Engineer: The target is a bacterial protein with a peptidase S24/S26A/S26B/S26C domain: MQVPERLAERAQFALRVRGDSMTEDQIEDGDLILIAPQASAANGEIVVALIDNEAATLKRLYHEGATVRLQPAHAALRPLRVPAAAVRLIGVVTAVLRQTRAR

The starting binder is an antibody Fv: VH: EVQLVESGAEVKKPGSSVKVSCKASGDTFSKETTSWVRQAPGQGLEWMGGILPLLDTPNYAQKFQGRVTITADESTSTAYMELSSLRSEDTAVYYCARFIEIPSPADLDLQYMVVWGQGTTVTVSS VL: QSALTQPASVSGSLGQSVTISCTGSSSDTFALNLLSWYQQHPGKAPNLMIYDTNRASGVSNRFSGSKSGNTASLTISGLQAEDEADYYCSSFQEGATEVFGGGTKLTVL

Predicted complex (target, then binder):
């Protein structure tokens, strides 16, 4: 395993990033993110979430009372605010892996 | 295009162990989870556990915790499932399945159990 | 309790439609997350038919999936003899585990 044990702690699976919504947090298209399964997250954590069990989103999560703000890390992208009941967490991102070879 | 080929059928005595192999073709073995699912005769599918080879950390269903060991050998692209202290209720077909990403216009490609091995019949009898 | 409940059997006549339900517990925060539907013919490995509400590659448009609340449905229209099989739902669970429903045997009359 190439990932430091501290950074991979509690991670159970990995997903591949598509798009550029988190590039200012150094998460790029094609990166592999390691995910610790959790039903809740603290403010500012980077999460994988489902909105109304439809699309997966990769954002920083902030609680705002009855709503949740899903914040991209990209200057040109606007946050999404949704009712807390509409958001189901897959988990939190604990590490990011990037391949050093082009395909 | 991943293909999974499992080891051959086994006949075992109660109290023994069985180790089933699942050899993958393709380049993504290390980065995709391999799961094990069993099916007793006339019964439904039952998830046993899985492993992401990159992390070398298996994950087990609570029912099998303590009796199942799931491992991966990156050099041969082979996952293994070993079930110990066998009893007649462990008679089943044992499948390996690979979680494969399905492309999406969303922020992430999610993974689903798309590719399945052919199944390994394990019979536990006196 | 992390259970998915399916009817044990359903039946329909050639050319008709049937719907198979999969109901998660209202207390399970991971109920129906990353939902999947599998078709299994006797002696064969399961085959992924639906992921969430989308058809898997190569699956006939006679198969459709939907979700509402804690219940998912697989609908098979224009029933054909080859649709006679067992059908399973599955869902992602907390702790990166999976659960299958008990399965539904579809009989085509």
């Amino acid at each position: 395993m190439q990932v430091p044990e501290r950074l991979a702690e509690r991670a159970q699976f990995a997903l591949r990033v598509r798009g550029d919504s988190m590039t200012e947090d150094q998460i790029e298209d094609g990166d592999l993110i390691l995910i610790a399964p959790q039903a809740s997250a603290a403010n500012g954590e980077i999460v994988v979430a489902l909105i109304d069990n439809e699309a997966a989103t990769l954002k920083r999560l902030y609680h705002e009372g009855a709503t949740v703000r899903l914040q991209p890390a990209h200057a040109a992208l606007r946050p999404l605010r949704v009712p807390a009941a509409a958001v189901r967490l897959i988990g939190v991102v604990t590490a990011v892996l990037r391949q050093t070879r082009a395909r | 295009e991943v293909q999974l080929v499992e080891s051959g059928a086994e006949v075992k005595k109660p109290g023994s162990s069985v180790k089933v192999s699942c050899k993958a073709s393709g380049d993504t073995f290390s980065k995709e989870t391999t799961s094990w699912v069993r099916q007793a005769p006339g019964q439904g599918l039952e998830w046993m556990g899985g492993i992401l080879p990159l992390l070398d950390t298996p994950n087990y269903a609570q029912k099998f915790q303590g009796r199942v060991t799931i491992t991966a050998d990156e050099s041969t692209s082979t996952a293994y499932m070993e079930l110990s202290s066998l009893r007649s209720e462990d008679t089943a077909v044992y499948y390996c399945a690979r979680f494969i990403e399905i492309p999406s216009p969303a922020d992430l490609d999610l993974q689903y159990m798309v590719v399945w091995g052919q199944g390994t019949t394990v019979t536990v009898s006196s | 309790q992390s259970a998915l409940t399916q009817p044990a059997s359903v039946s329909g006549s050639l050319g008709q439609s049937v719907t198979i339900s999969c109901t998660g517990s209202s207390s399970d925060t991971f109920a129906l997350n990353l939902l999947s539907w599998y078709q299994q013919h006797p002696g064969k490995a399961p085959n992924l038919m639906i992921y969430d509400t989308n058809r898997a590659s190569g699956v006939s448009n006679r198969f459709s999936g939907s979700k509402s609340g804690n219940t998912a449905s697989l609908t098979i229209s224009g029933l054909q003899a080859e649709d006679e099989a067992d059908y399973y739902c599955s869902s992602f669970q907390e702790g990166a585990t999976e659960v299958f429903g008990g399965g539904t045997k579809l009989t085509v009359l």

Where do they meet?

Analyst: Heavy-chain CDR-H3 lies against the target strands carrying Leu15 to Val17 and Thr57 to Lys59. Heavy-chain CDR-H2 reaches target Phe13, while light-chain loops approach target Pro37, Leu50 and Arg88. Numbering is sequential along each chain, not by an antibody scheme. All structures and outcomes here are computed, not measured.

Engineer: Taking the start as the reference, does heavy-chain L110T reduce affinity?

Analyst: Yes, predicted affinity falls sharply. In CDR-H3, Leu110 rests against target Leu15 and Ala56. The variant has no reliable pose, but threonine may be too small and polar for that surface.

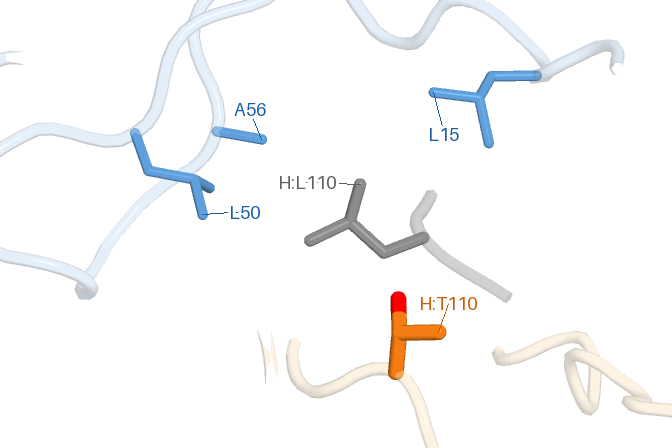
Heavy-chain L110T overlaid on the reference pose, with the old side chain gray, the new one orange, and target Leu15, Leu50 and Ala56 blue. In every panel, a dashed line is a polar contact in that particular model; only those that persist from model to model count as bonds in the text.

Engineer: Is heavy-chain L110I harmful or helpful?

Analyst: Neither; it is predicted to be roughly neutral, so leucine stays. Isoleucine keeps the contact with target Ala56 but loses Leu15. Beside the threonine result, this suggests that hydrophobic bulk matters more than exact shape.

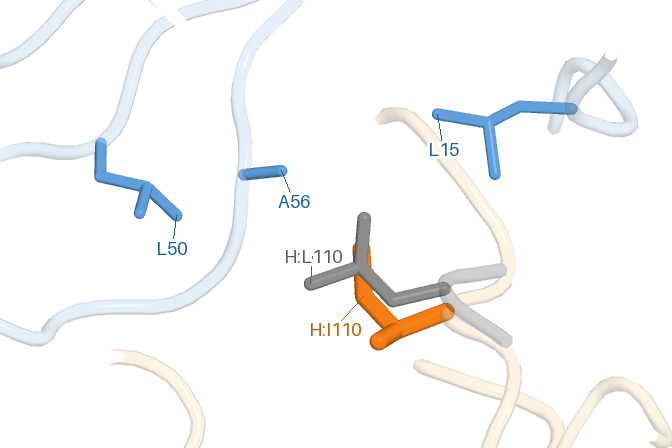
Heavy-chain L110I with target Leu15, Leu50 and Ala56.

Engineer: Which way does binding move with light-chain F30W and L32F?

Analyst: Steeply downward in the prediction. Within CDR-L1, Phe30 touches target Ala39, while Leu32 has no steady partner. Two larger side chains might crowd the loop, but there is no dependable pose, and neither swap is isolated.

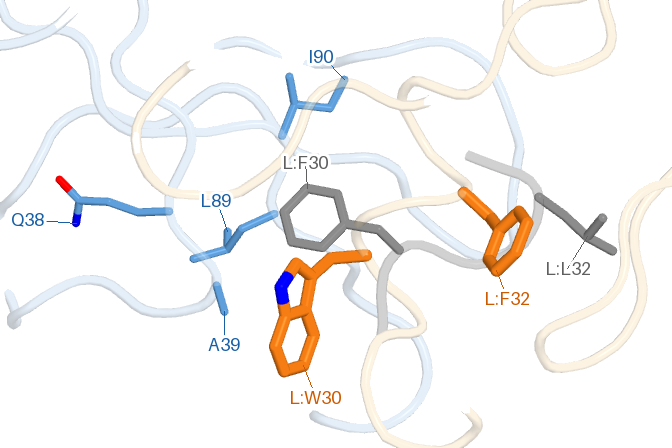
Light-chain F30W and L32F with target Gln38, Ala39, Leu89 and Ile90.

Engineer: Does the variant with heavy-chain A106I and D107L bind more tightly than the reference?

Analyst: No, modelled binding is weaker. Asp107 in CDR-H3 forms a salt bridge with target Lys59 and hydrogen-bonds to target Thr57 and the Leu58 backbone. Nonpolar leucine loses these, plus a backbone bond to target Ala56. Heavy-chain position 106 only grazes the target either way, so the lost polar contacts are a plausible but unproven cause.

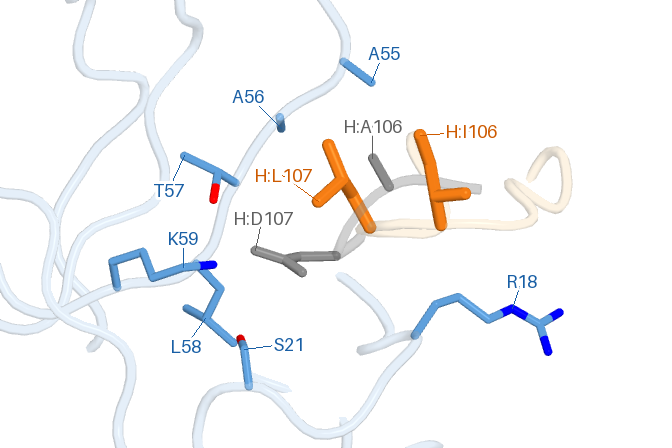
Heavy-chain A106I and D107L with target Arg18 and Ala55 through Lys59.

Engineer: Rate heavy-chain L110P with Q111F: helps, hurts or neutral?

Analyst: It hurts predicted binding. Both original CDR-H3 residues touch target Leu15, and Gln111 hydrogen-bonds to the backbone of target Ala14. Proline restricts the loop, and a phenyl ring cannot make that bond. Either could matter, but the pose is too uncertain to tell.

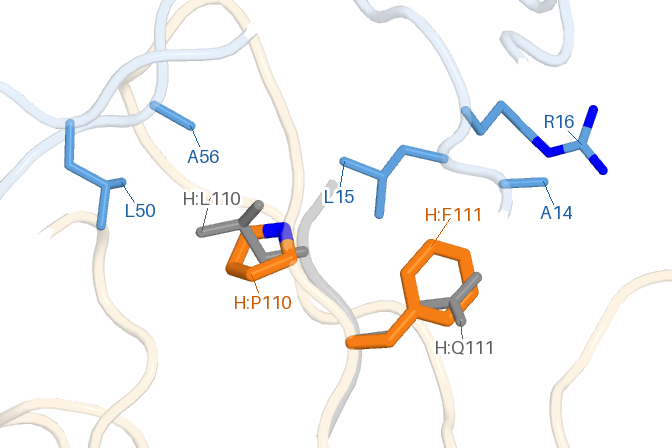
Heavy-chain L110P and Q111F overlaid on the reference pose, with target Ala14, Leu15 and Ala56.

Engineer: Does heavy-chain D109T with light-chain G95V reduce affinity?

Analyst: Yes, computed affinity drops greatly, and no trustworthy pose emerges. Asp109 in CDR-H3 pairs backbones with target Arg16 and forms a salt bridge with target Arg18, which uncharged threonine cannot do. Gly95 in CDR-L3 merely brushes target Pro37, though valine could strain that loop.

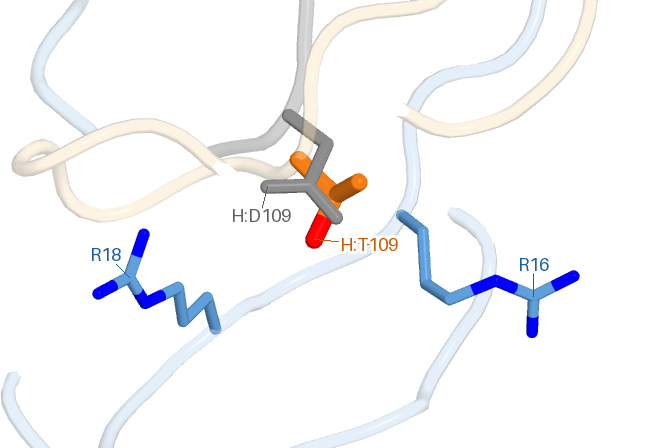
Heavy-chain D109T with target Arg16 and Arg18.

Engineer: Is heavy-chain L108V harmful or helpful?

Analyst: Very helpful in the prediction, and it becomes the reference. Leu108 in CDR-H3 contacts target Leu15, Val17, Ile33, Val48 and Leu58; valine keeps Leu15, Val48 and Leu58. Elsewhere, heavy-chain Leu54 gains target Met1, and light-chain Asn33 loses target Leu50 but hydrogen-bonds to Arg88. Reduced packing does not itself explain the gain; perhaps a shorter hydrophobic side chain lets the loop seat more comfortably.

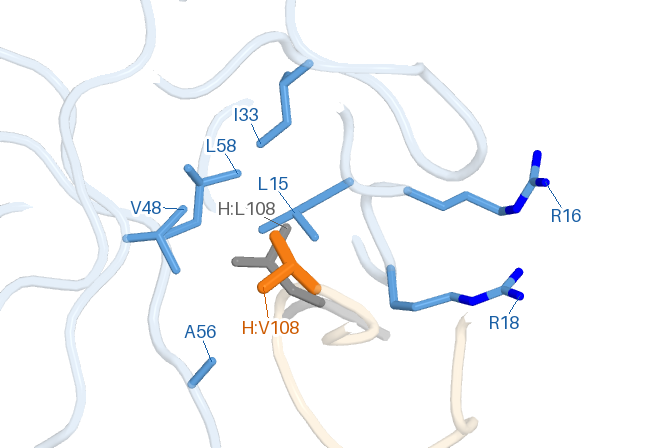
Heavy-chain L108V with target Leu15, Ile33, Val48 and Leu58.

Engineer: In which direction does heavy-chain L54I move binding?

Analyst: Neither, as modelled, so the reference stands. This CDR-H2 position keeps target Met1 and trades Val3 for Leu97, apparently an even exchange of hydrophobic partners.

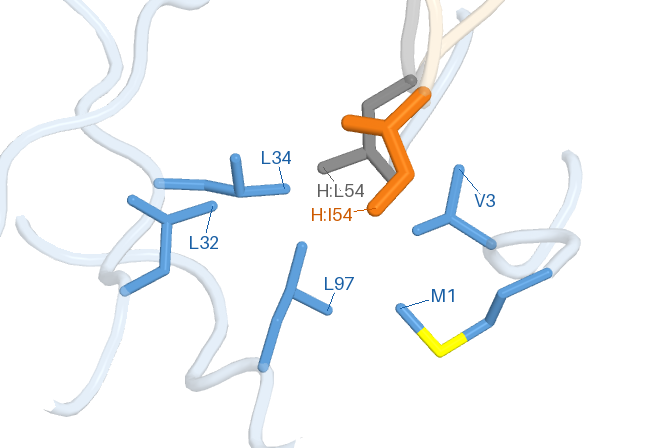
Heavy-chain L54I with target Met1, Val3 and Leu97.

Engineer: Do heavy-chain A106G and Q111T tighten binding?

Analyst: Yes, predicted binding is tighter, and both join the reference. Ala106 sits against target Ala55 and Ala56, which glycine only skims. Thr111 gives up the hydrogen bond to target Ala14 but touches Phe13 as well as Leu15. Smaller residues may ease the fit of CDR-H3, though neither swap can take the credit alone.

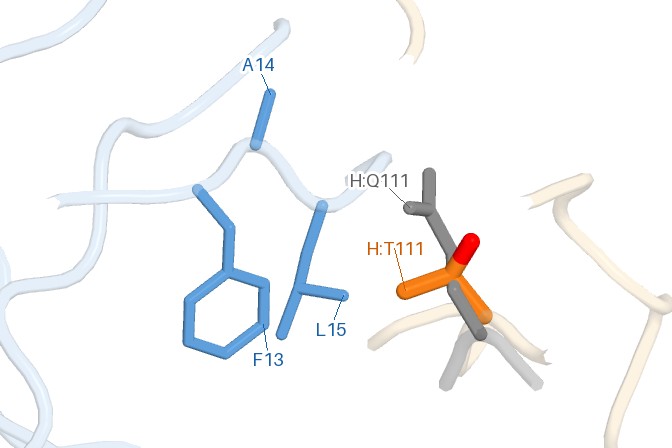
Heavy-chain Q111T with target Phe13, Ala14 and Leu15.

Engineer: How does heavy-chain V108D with light-chain F30Y rate?

Analyst: It badly hurts expected binding, leaving no reliable pose. Heavy-chain Val108 lies among target Leu15, Val48 and Leu58, where burying a charge is probably costly. Light-chain Phe30 lies along target Pro37 to Ala39, and this step alone cannot separate the two effects.

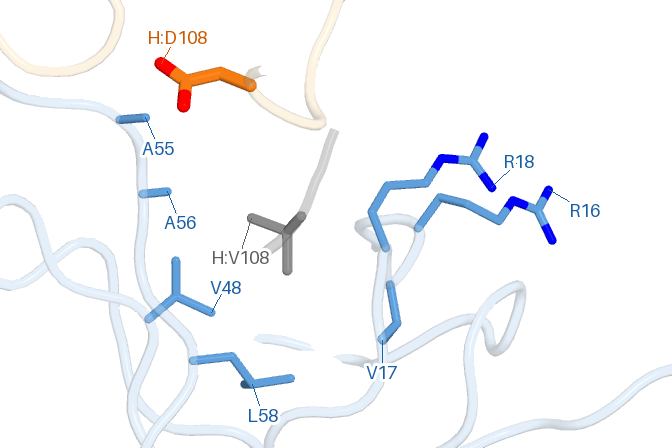
Heavy-chain V108D overlaid on the reference pose, with target Val17, Val48 and Leu58.

Engineer: Does heavy-chain V108Y reduce affinity?

Analyst: Yes, predicted affinity decreases. Tyrosine keeps target Leu15 and Val48 and hydrogen-bonds to the Ala49 backbone, but loses Leu58. The pose shifts, and heavy-chain Asp107 loses its hydrogen bond to target Thr57. The ring seems too large to fit without disturbing its neighbors.

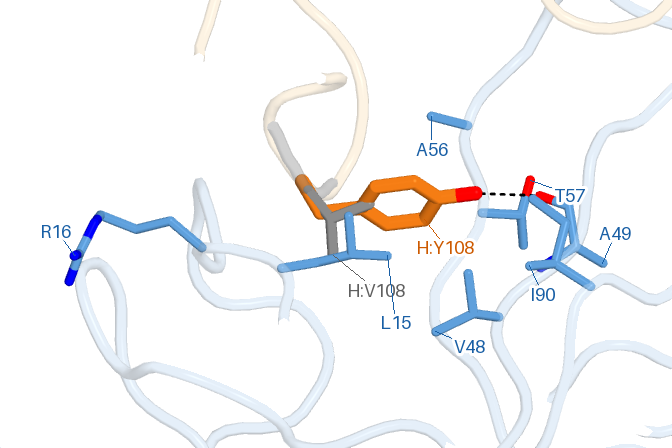
Heavy-chain V108Y with target Leu15, Val48, Ala49 and Thr57.

Engineer: Is light-chain F30Y alone harmful or helpful?

Analyst: Roughly neutral by prediction, so it is not kept. Tyrosine retains target Pro37 to Ala39 and adds packing on Ile90 and a hydrogen bond to its backbone, without evident benefit. That points to heavy-chain V108D as the damaging swap in the earlier pair.

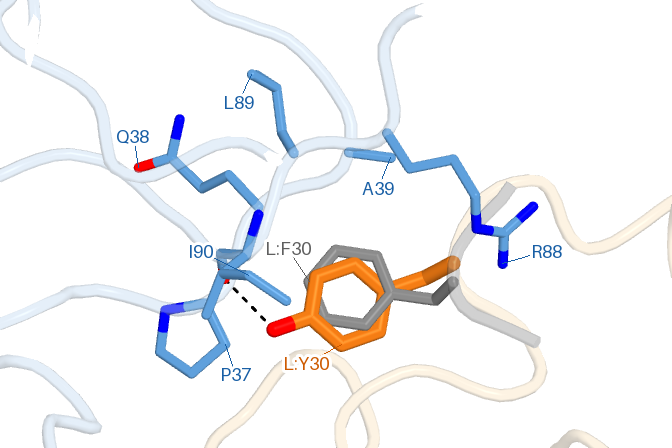
Light-chain F30Y with target Pro37, Gln38, Ala39 and Ile90.

Engineer: Which way does heavy-chain T57L shift binding?

Analyst: No real shift is predicted, and threonine stays. Both residues touch target Ala8 from CDR-H2, but leucine loses the hydrogen bond to its backbone. That bond may be worth little, or hydrophobic contact may compensate.

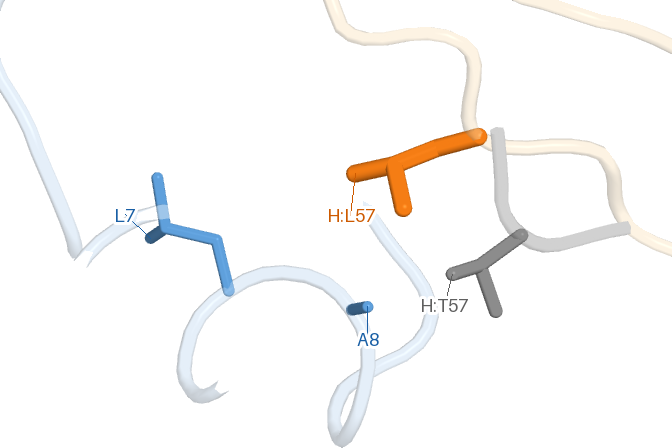
Heavy-chain T57L with target Leu7 and Ala8.

Engineer: Is binding tighter with light-chain T29S and F92L?

Analyst: No, computed binding is essentially unchanged, so neither is kept. Position 29 in CDR-L1 hardly reaches target Ala39 and Arg88 either way. In CDR-L3, Leu92 preserves phenylalanine's contacts with target Phe13 and Pro37, suggesting that the ring is dispensable.

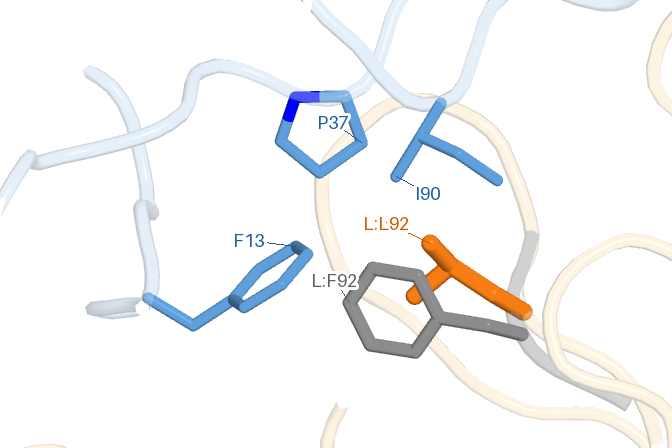
Light-chain F92L with target Phe13, Pro37 and Ile90.

Engineer: Rate heavy-chain D107K with light-chain F30N.

Analyst: It severely hurts predicted binding. Lysine keeps the backbone pairing with target Arg18 and Ala56, but loses the bonds to Thr57, Leu58 and Lys59, whose positive charge may repel it. Light-chain Asn30 leaves target Pro37 to Ala39 for Leu89, so both swaps could contribute.

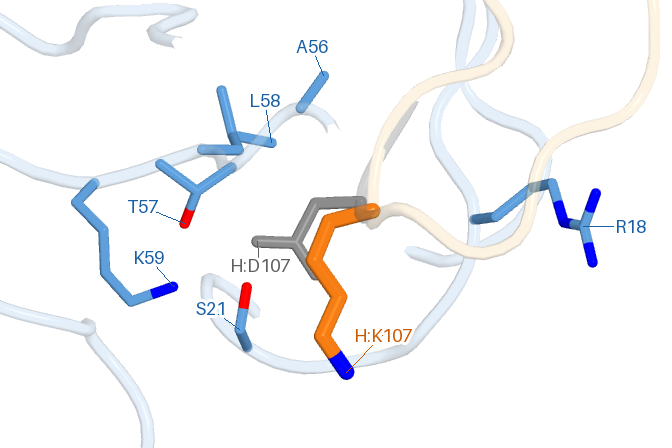
Heavy-chain D107K with target Arg18, Thr57, Leu58 and Lys59.

Engineer: Do light-chain L34I and F92Q reduce affinity?

Analyst: No, predicted affinity increases, and this becomes the reference. In CDR-L1, Leu34 only brushes target Phe13 and Ile90, whereas isoleucine settles against Leu50 and Ile90. Light-chain Gln92 leaves target Phe13 and Pro37, and its backbone hydrogen-bonds to target Arg88. Light-chain Phe30 also gains target Val87 and Arg88. A better light-chain fit may outweigh some lost heavy-chain contacts, but the credit belongs to the pair.

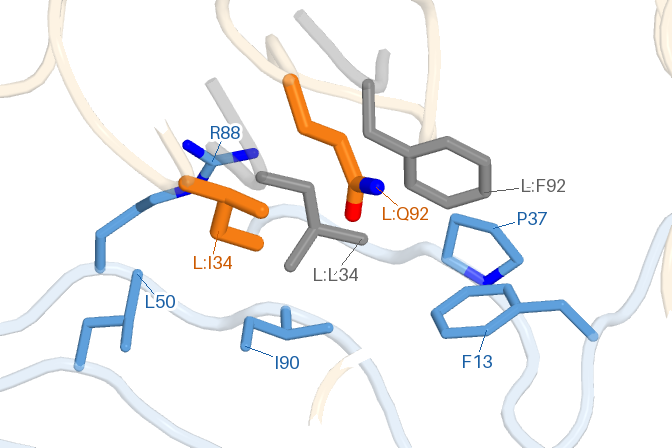
Light-chain L34I and F92Q with target Phe13, Pro37, Leu50, Arg88 and Ile90.

Engineer: Is heavy-chain D107W harmful or helpful?

Analyst: Very harmful, as modelled. Tryptophan keeps the backbone pairing and spreads over target Gly19, Asp20 and Ser21, but forfeits the salt bridge to Lys59 and the hydrogen bonds to Thr57 and Leu58. Added surface apparently cannot replace that polar network.

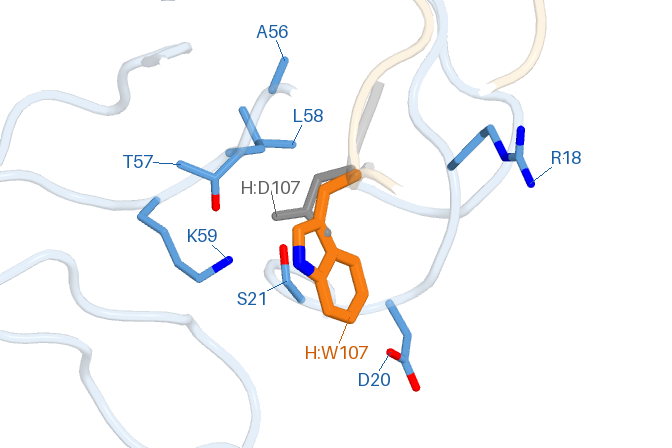
Heavy-chain D107W with target Asp20, Ser21, Thr57 and Lys59.

Engineer: Which design is best overall?

Analyst: The one carrying heavy-chain A106G, L108V and Q111T with light-chain L34I and F92Q. It has a confidently modelled interface and is predicted to bind far better than the start: VH: EVQLVESGAEVKKPGSSVKVSCKASGDTFSKETTSWVRQAPGQGLEWMGGILPLLDTPNYAQKFQGRVTITADESTSTAYMELSSLRSEDTAVYYCARFIEIPSPGDVDLTYMVVWGQGTTVTVSS VL: QSALTQPASVSGSLGQSVTISCTGSSSDTFALNILSWYQQHPGKAPNLMIYDTNRASGVSNRFSGSKSGNTASLTISGLQAEDEADYYCSSQQEGATEVFGGGTKLTVL

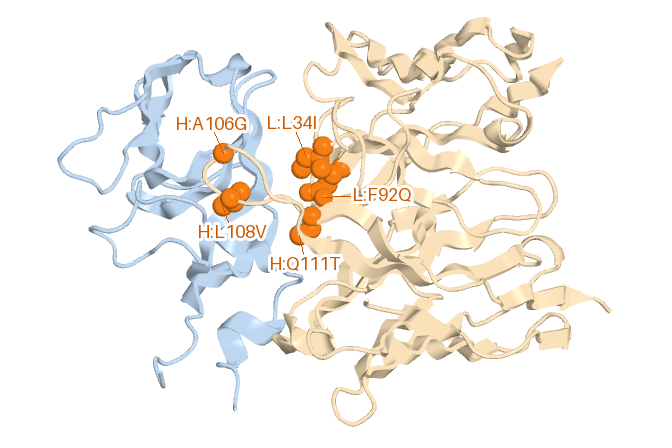
The final complex, with the target pale blue, the binder pale orange and side chains that differ from the start as orange spheres.

Engineer: What does this target want from a binder?

Analyst: The predictions favor a heavy-chain CDR-H3 that pairs with the target backbone and places a compact hydrophobic residue between two acids. Its Asp107 meets target Lys59, its Val108 meets target Leu15 and Val48, and its Asp109 meets target Arg18. Heavy-chain Glu101, never varied, adds salt bridges to target Arg16 and Arg18. Leucine or isoleucine is favored at heavy-chain 110, although it has no steady contact in the final model.

Around that core, the predictions favor heavy-chain Gly106 with Thr111, and light-chain Ile34 with Gln92 near target Leu50, Arg88 and Ile90. They argue against replacing heavy-chain Asp107, putting an acid or a bulky residue at heavy-chain 108, or making heavy-chain 110 small and polar.